The target is the PTS system glucose subfamily IIA component from Mycobacteriales, or possibly one domain of it.

Target sequence: MFGHKKTQLIAPVSGQIIPLSEVPDPTFAQGTVGYGFGVKTSGESVVSPVEGEIIMMFRTAHAFTVRTDSGVEVLVHVGIDTGKLDGEGFEAIAVRGDKVEAGAPVVRLNNLADLEAKVPSMITVVVVTNAKKVEPGELHLDASFGDPVLELK

Starting binder sequence: MSLAQEIIRELIDEFGAGFYVHMRGSGVEVEYDFDEEEVEKVIKFLERLLERARKAGSKEAIAMLEYLLRVARKRLEEYRAAQ

The predicted pose of the binder on its target:
Amino acid sequence: MFGHKKTQLIAPVSGQIIPLSEVPDPTFAQGTVGYGFGVKTSGESVVSPVEGEIIMMFRTAHAFTVRTDSGVEVLVHVGIDTGKLDGEGFEAIAVRGDKVEAGAPVVRLNNLADLEAKVPSMITVVVVTNAKKVEPGELHLDASFGDPVLELK
Amino acid sequence: MSLAQEIIRELIDEFGAGFYVHMRGSGVEVEYDFDEEEVEKVIKFLERLLERARKAGSKEAIAMLEYLLRVARKRLEEYRAAQ
Repeated sequence: MFGHKKTQLIAPVSGQIIPLSEVPDPTFAQGTVGYGFGVKTSGESVVSPVEGEIIMMFRTAHAFTVRTDSGVEVLVHVGIDTGKLDGEGFEAIAVRGDKVEAGAPVVRLNNLADLEAKVPSMITVVVVTNAKKVEPGELHLDASFGDPVLELK
Repeated sequence: MSLAQEIIRELIDEFGAGFYVHMRGSGVEVEYDFDEEEVEKVIKFLERLLERARKAGSKEAIAMLEYLLRVARKRLEEYRAAQ
């Protein structure tokens, strides 16, 4: 019966939570990838927003996807245009196939200030990519790192 | 939603979390972890989408799909060269 508990996405990195519509990337902001939220990244430890399995870890470590036991898929994309850095400043702590709890370390940034100088934004994007499986619930813009931000129904 | 964005949504729906595409500002960002057989399926799907975009006259969708096809075809050539 463990698959019946309510799914919540926690803030995966330190920083202010913002509505997805405020992310400076039109594809994310318009909801094309899915629904979710952004974080104005102020820390260097990126954790899983949800309990599940890492089903994608980009070779550049700037983004990863976690799938819950119920089949919800959540993309965490650290920064904007950060794929173009070819892995510079990113370290994968977890790999594809790893089972992770919410709050488990997945990516470490190695020098946030340097990264901020190289890309348009270090806002982290968190989106549910298979939105047809679940509907968004309440969004908590005042959440802190590790706190519930978005409930999934 | 523009036709280009609808197409991105269709790609995510068809191929799942192993395929990630978005357009931003001056370019297209793509990453996928497909084996050779999967990339062939992606190419065929992109070709059908390109026909649709051309019929619709969507310059944005055409440009995106032509780029995605170049990336996918280059990846396929790399797989075949590695054998």

All structures and binding effects here are computational predictions, not experimental measurements.

The first round mutates the binder's R to P at position 24, in its first strand. The arginine lies against target D81 and forms a salt bridge with it. This variant is predicted to bind about as well as the starting design, which remains the running best. The proline only grazes target D25, but binder E29, previously uncomfortably near the like charge of target D81, now hydrogen bonds to target H77 and the backbone of G83. These gains may offset the lost bridge.

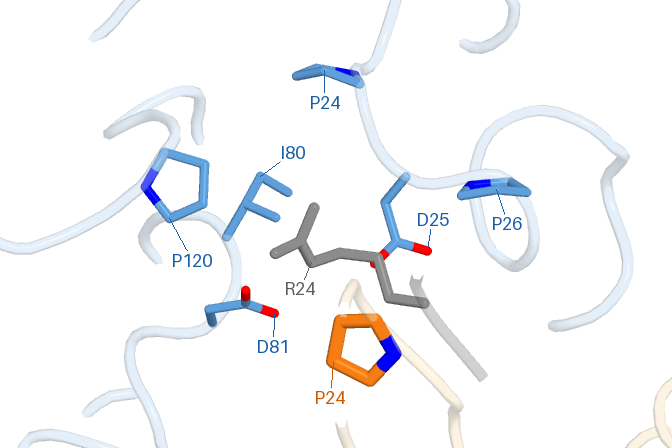
R to P at position 24 near target D25, I80 and D81, with the old side chain in gray, the new one in orange and target residues in blue. Throughout, dashed lines are the polar contacts of just the one model drawn; the description keeps to bonds found in a majority of the models.

The second round combines Y to F at position 20 with E to T at position 29. The tyrosine, on the first strand, rests on target F28, F58 and H77, while the glutamate, on the second, sits near target D81. Given these mutations, the binder will likely bind no differently, so neither is kept. F20 meets target V33, F58 and L75, T29 has no lasting contact, and binder R24 stops packing on target D81. The tyrosine hydroxyl appears dispensable on this greasy patch.

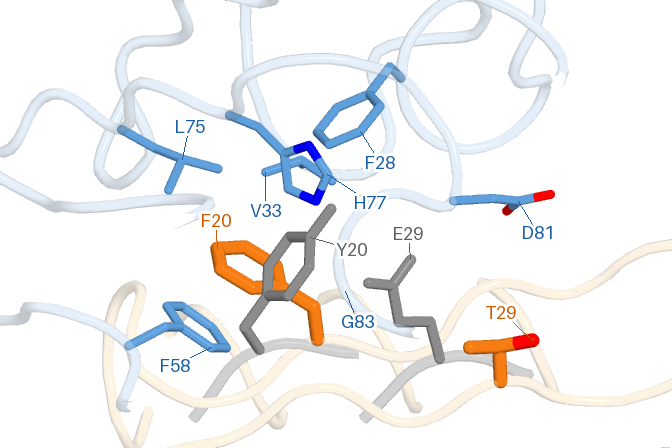
Y to F at position 20 and E to T at position 29, with target F28, V33, F58, L75, H77 and D81.

The next mutation is L to A at position 68, a third-helix site with no steady target contact. With it applied, predicted binding is maintained, and the running best stands. The alanine is also clear of the target, and binder A17 loses touch with target T65 at no evident cost.

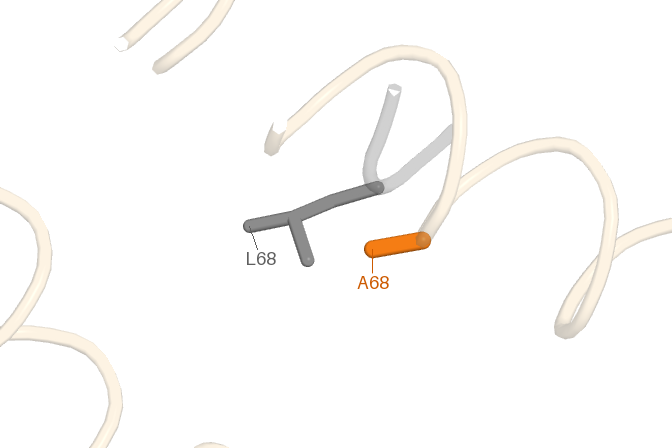
L to A at position 68, with no target residue near enough to draw.

Round four takes the same L to A at position 68, along with Y to L at position 20 and D to E at position 33. Y20 lies on target F28, F58 and H77, and the loop residue D33 just brushes target R96. With these in place, predicted binding is far stronger, and all three pass into the new running best. L20 settles on target L75, as does binder A17, which leaves target T65. E33 lies against target F58 and R59 and hydrogen bonds to the R59 backbone, and binder E29 escapes the repulsion of target D81. Since the alanine was neutral alone, the gain plausibly comes from glutamate's longer reach, leucine's fit, or both.

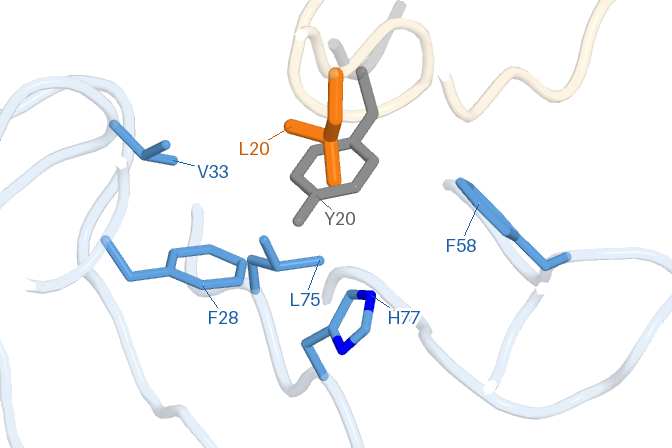
Y to L at position 20, with target F28, V33, F58, L75 and H77.

Round five makes Q to N at position 5, V to H at position 21 and E to N at position 31. Q5, in the first helix, hydrogen bonds to target Q30 and touches T32, while V21 skims target T27. E31, on the second strand, now lies on target F58 and H77 and hydrogen bonds to H62 and H77. The variant is predicted to leave the binder much less able to bind. The pose shifts: N5 retains only target T32, H21 grazes target D25, and N31 moves to target M56. Binder H22, R24 and E29 also lose polar contacts. Losing the histidine bonds is a plausible cause, though no mutation is isolated.

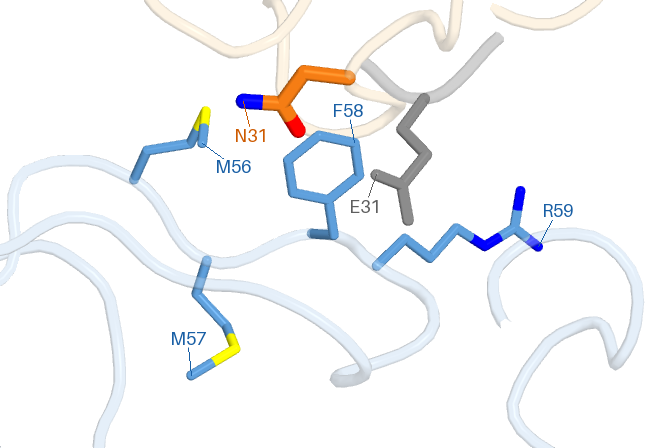
E to N at position 31, with the old binder laid onto the new pose and target M56, M57, F58 and R59.

Round six pairs G to N at position 18 with E to S at position 29. The loop glycine hardly reaches target M56 and F58, and the glutamate at this stage forms a salt bridge with target K84. This variant is a stronger predicted binder and becomes the running best with both mutations. N18 packs against target M56, while S29 makes no steady contact. The added packing may explain the gain, and the bridge to target K84 seems expendable.

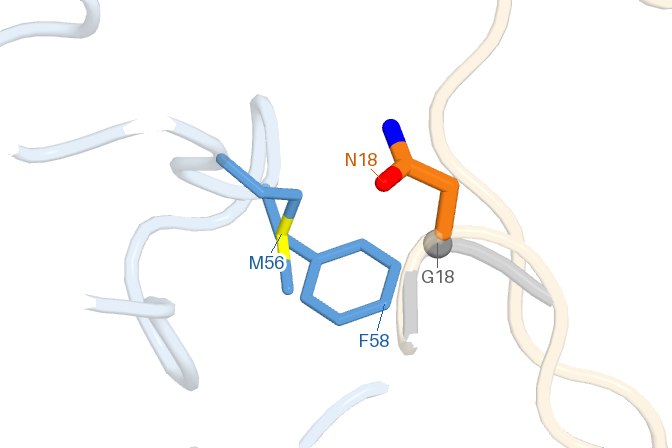
G to N at position 18, with target M56 and F58.

Round seven brings I to F at position 12, N to I at position 18 and E to K at position 33. I12, in the first helix, rests on target V33, N18 on target M56, and E33 on target F58 while bonding to the R59 backbone. A binder given these mutations will likely bind far worse. No reliable pose emerges, so the new contacts are unknown. Lysine beside target R59 could be repelled, and phenylalanine could crowd target V33.

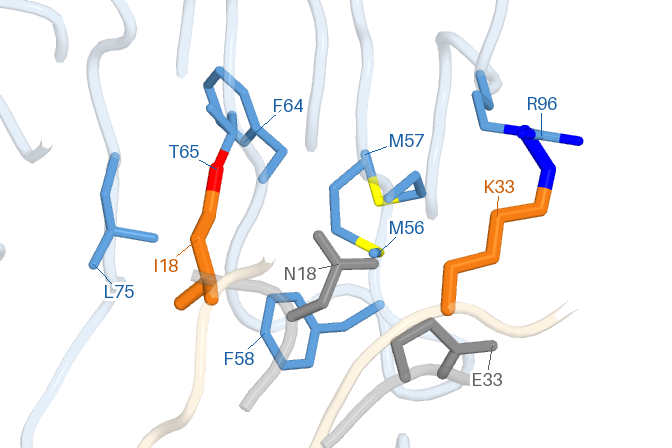
E to K at position 33 and N to I at position 18, with target M56, F58, T65 and L75.

Round eight applies I to S at position 8, E to Q at position 31 and E to W at position 33. I8 packs from the first helix onto target T32, E31 bonds to target H62 and H77, and E33 holds the target's R59 backbone. Predicted binding is greatly reduced, and the model cannot place the binder with confidence. Removing both acids along with a hydrophobic contact may be too much, but their shares cannot be separated.

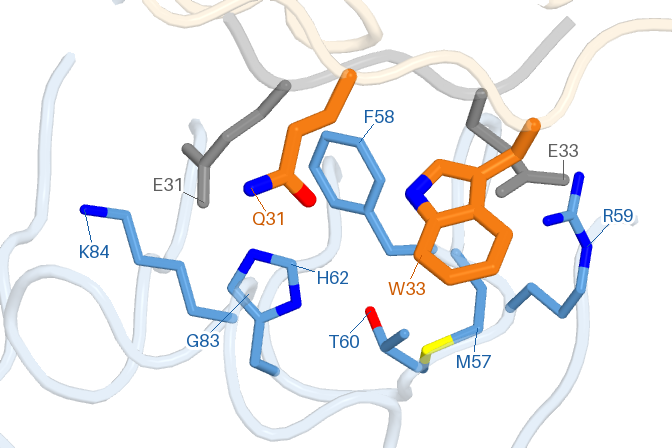
E to Q at position 31 and E to W at position 33, overlaid on the earlier pose with target F58, R59 and H62.

Round nine introduces I to E at position 8, A to R at position 17 and Y to M at position 32. I8 touches target T32, the loop residue A17 sits on target L75, and Y32 makes only glancing contact with target F58. With these in place, computed binding is much weaker than for the running best, and the pose is uncertain. Putting charges at two nonpolar contact sites is one possible reason.

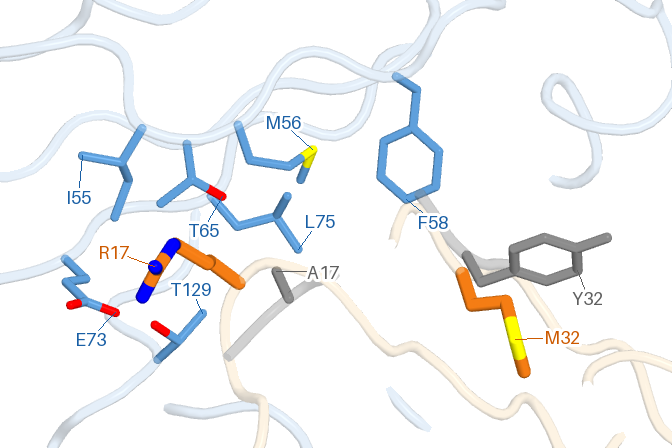
A to R at position 17 and Y to M at position 32, with target M56, F58, T65 and L75.

Round ten has N to D at position 18 and E to H at position 31. N18 leans on target M56, and E31 lies across target F58, H62 and H77, bonding to the histidines. The pair is predicted to leave the binder far less able to bind, with no dependable pose. Histidine probably cannot reproduce the carboxylate's hydrogen bonds, and a charge against the target's methionine may add to the cost.

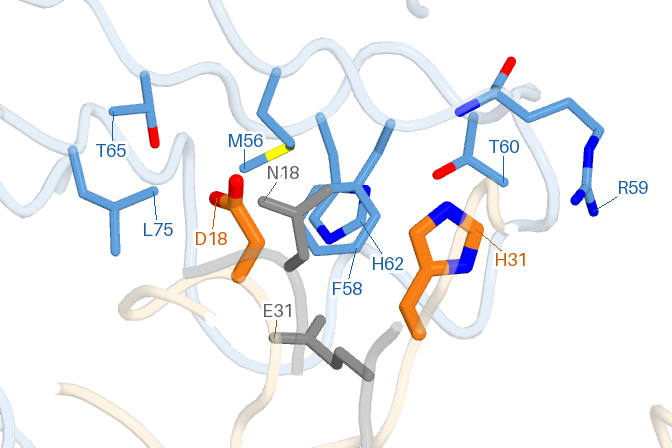
E to H at position 31 and N to D at position 18, overlaid on the earlier pose with target M56, F58 and H62.

Round eleven mutates A to W at position 17 and Y to E at position 79. The alanine contacts target L75, while the tyrosine, in the third helix, has no regular target partner. This variant is a much weaker predicted binder than the running best. W17 lies on target I55, M56 and T65 instead of L75, and E79 stays off the target. Binder N18 loses target M56, and binder H22 moves from target F28 to T27. The large ring may be displacing its neighbors.

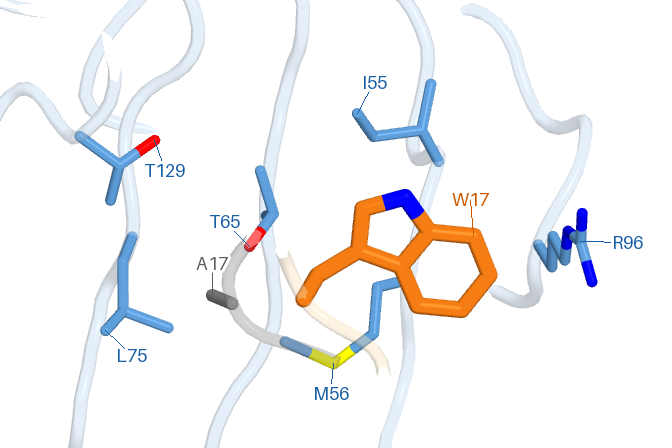
A to W at position 17, with target I55, M56, T65 and L75.

Round twelve joins V to E at position 21 with Y to W at position 79. V21 has only a faint contact with target T27, and Y79 has none that persists. If given both, the binder is expected to bind far worse. There is no trustworthy pose, and the old contacts do not explain the loss. Replacing a strand-favoring valine with a charge might disturb the binder's own fold.

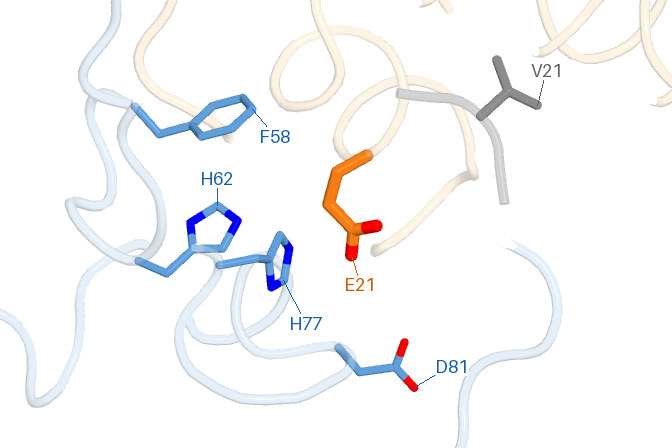
V to E at position 21, overlaid on the earlier pose with target F58, H62, H77 and D81.

Round thirteen uses E to K at position 6 and E to D at position 33. E6, in the first helix, makes no steady target contact, whereas E33 touches target F58 and bonds to the R59 backbone. With these applied, predicted binding is reduced. K6 remains away from the target, and D33 keeps target F58 but loses the hydrogen bond. Aspartate seems too short despite having the same charge, although an effect of the lysine cannot be excluded.

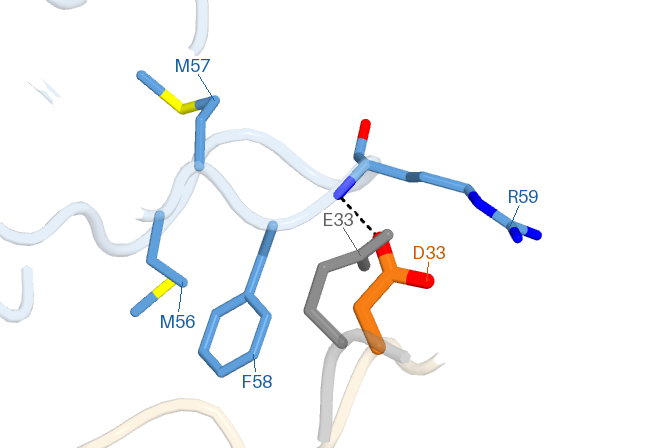
E to D at position 33, with target M56, M57, F58 and R59.

Round fourteen changes I to Y at position 8, where the isoleucine packs against target T32. With tyrosine in place, modelled binding is far weaker than for the running best. The ring contacts target T27 instead, and even relief of a repulsion between binder R75 and target R59 does not compensate. This single mutation suggests that the site suits a compact aliphatic side chain.

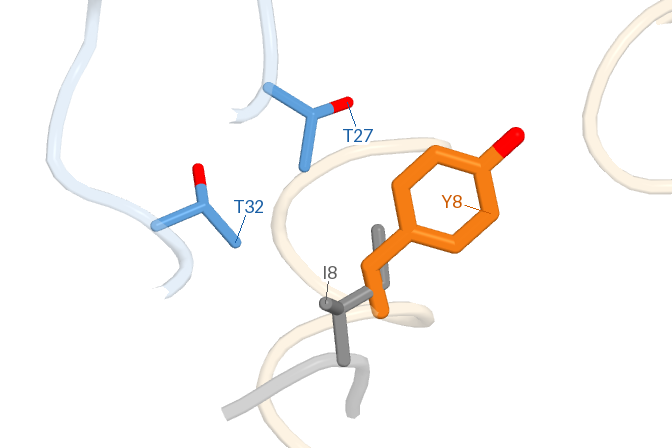
I to Y at position 8, with target T27 and T32.

Round fifteen combines Q to E at position 5, L to V at position 20 and R to E at position 24. Q5 hydrogen bonds to target Q30, and L20 lightly touches target V33, L75 and H77. R24 forms salt bridges with target D25 and D81, though it is also near K84. The variant is predicted to be much less able to bind. E5 trades its hydrogen bond for contact with target T32. V20 packs on target F28, F58, L75 and H77, but binder A17 loses target L75. E24 pairs with target K84 while facing the like charge of D81. As proline was tolerated at position 24 earlier, that repulsion may matter more than the lost bridges.

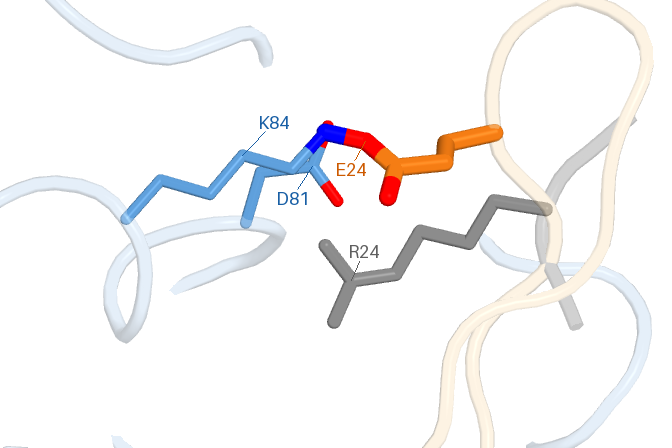
R to E at position 24, with the old binder laid onto the new pose and target D81 and K84.

Round sixteen makes R to G at position 9, Y to V at position 32 and E to K at position 33. From the first helix, R9 hydrogen bonds to the backbone of target T32, V33 and T129. Y32 skims target F58, and E33 bonds to the target's R59 backbone. This variant is a far weaker predicted binder, with no well-defined pose. Glycine cannot replace the arginine's bonds and may loosen the helix, while lysine again brings positive charge toward target R59.

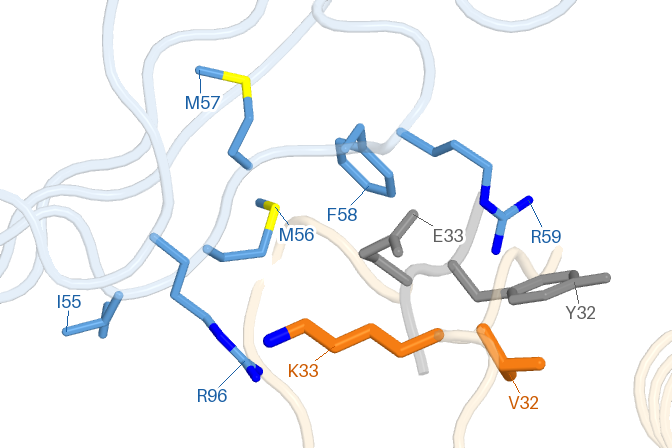
E to K at position 33 and Y to V at position 32, overlaid on the earlier pose with target M56, F58 and R59.

Round seventeen mutates A to M at position 72, a third-helix residue without steady target contact. Given methionine, the binder is expected to bind better, and the mutation joins the running best. M72 does not engage the target either, but binder L20 now packs on target F58 and L75. The effect seems indirect, perhaps through internal packing that seats the first strand better.

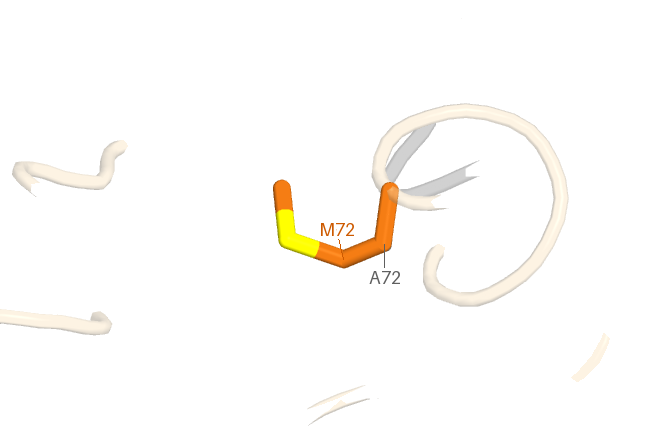
A to M at position 72, with no target residue near enough to draw.

Round eighteen changes A to Y at position 17, where the alanine rests on target L75. With this applied, predicted binding is sharply reduced. The tyrosine only brushes target M56, F58 and T65, and binder L20 loses its packing on target F58. Together with the arginine and tryptophan variants, this suggests that position 17 has little room.

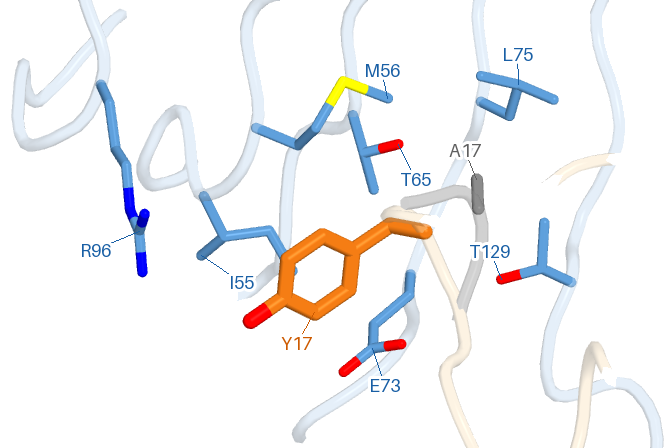
A to Y at position 17, with target M56, T65 and L75.

Round nineteen pairs R to I at position 9 with E to M at position 31. R9 bonds to the backbone of target T32, V33 and T129, and E31 to target H62 and H77. With both in place, computed binding is far weaker than for the running best, and no credible pose is found. Neither nonpolar side chain can recreate those hydrogen bonds, which probably explains the loss.

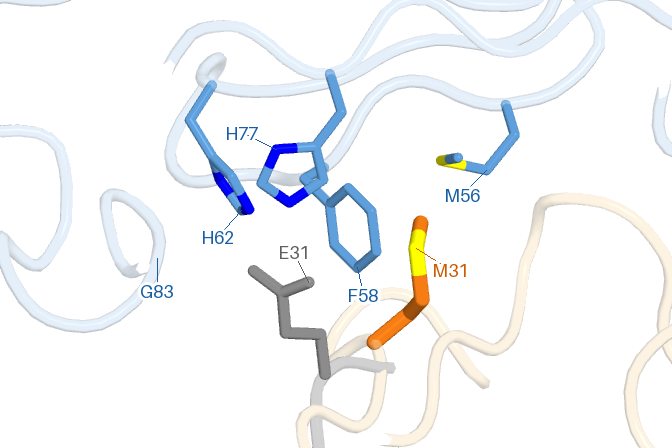
E to M at position 31, overlaid on the earlier pose with target F58, H62 and H77.

The best design overall comes from round seventeen. It carries G to N at position 18, Y to L at position 20, E to S at position 29, D to E at position 33, L to A at position 68 and A to M at position 72. It is predicted to bind far better than the starting design, with a confidently modelled interface.

Final binder sequence: MSLAQEIIRELIDEFGANFLVHMRGSGVSVEYEFDEEEVEKVIKFLERLLERARKAGSKEAIAMLEYALRVMRKRLEEYRAAQ

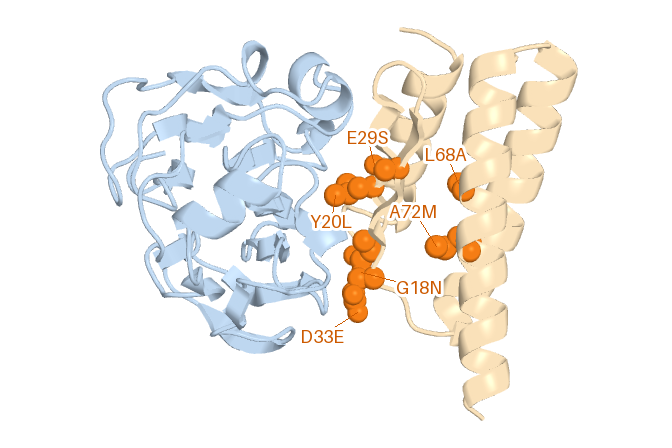
The final complex, with the target in pale blue, the binder in pale orange and side chains that differ from the start as orange spheres.

The predictions favor a binder that covers this target's hydrophobic patch with modestly sized side chains and surrounds it with well-placed hydrogen bonds. Binder A17 and L20 meet target L75, L20 also meets F58, and N18 rests on target M56. Binder I8 and I12 cover target T32 and V33. Methionine at position 72 appears to support this packing from behind.

Among polar residues, the predictions favor glutamate at position 31 for target H62 and H77, glutamate at position 33 for the backbone and charge of target R59, and arginine at position 9 for the backbone of target T32, V33 and T129. Every variant replacing one of these has weaker predicted binding, though always alongside other mutations. At the edge, binder Q5 bonds to target Q30, H22 to target D25 and the M23 backbone to target T27, while R24 makes a seemingly optional salt bridge with target D81.

The clearest things to avoid are large aromatic side chains at positions 8 and 17. With less certainty, the predictions also disfavor a shortened or positive side chain at position 33, an acid at position 24 facing target D81, and replacement of the valine at position 21.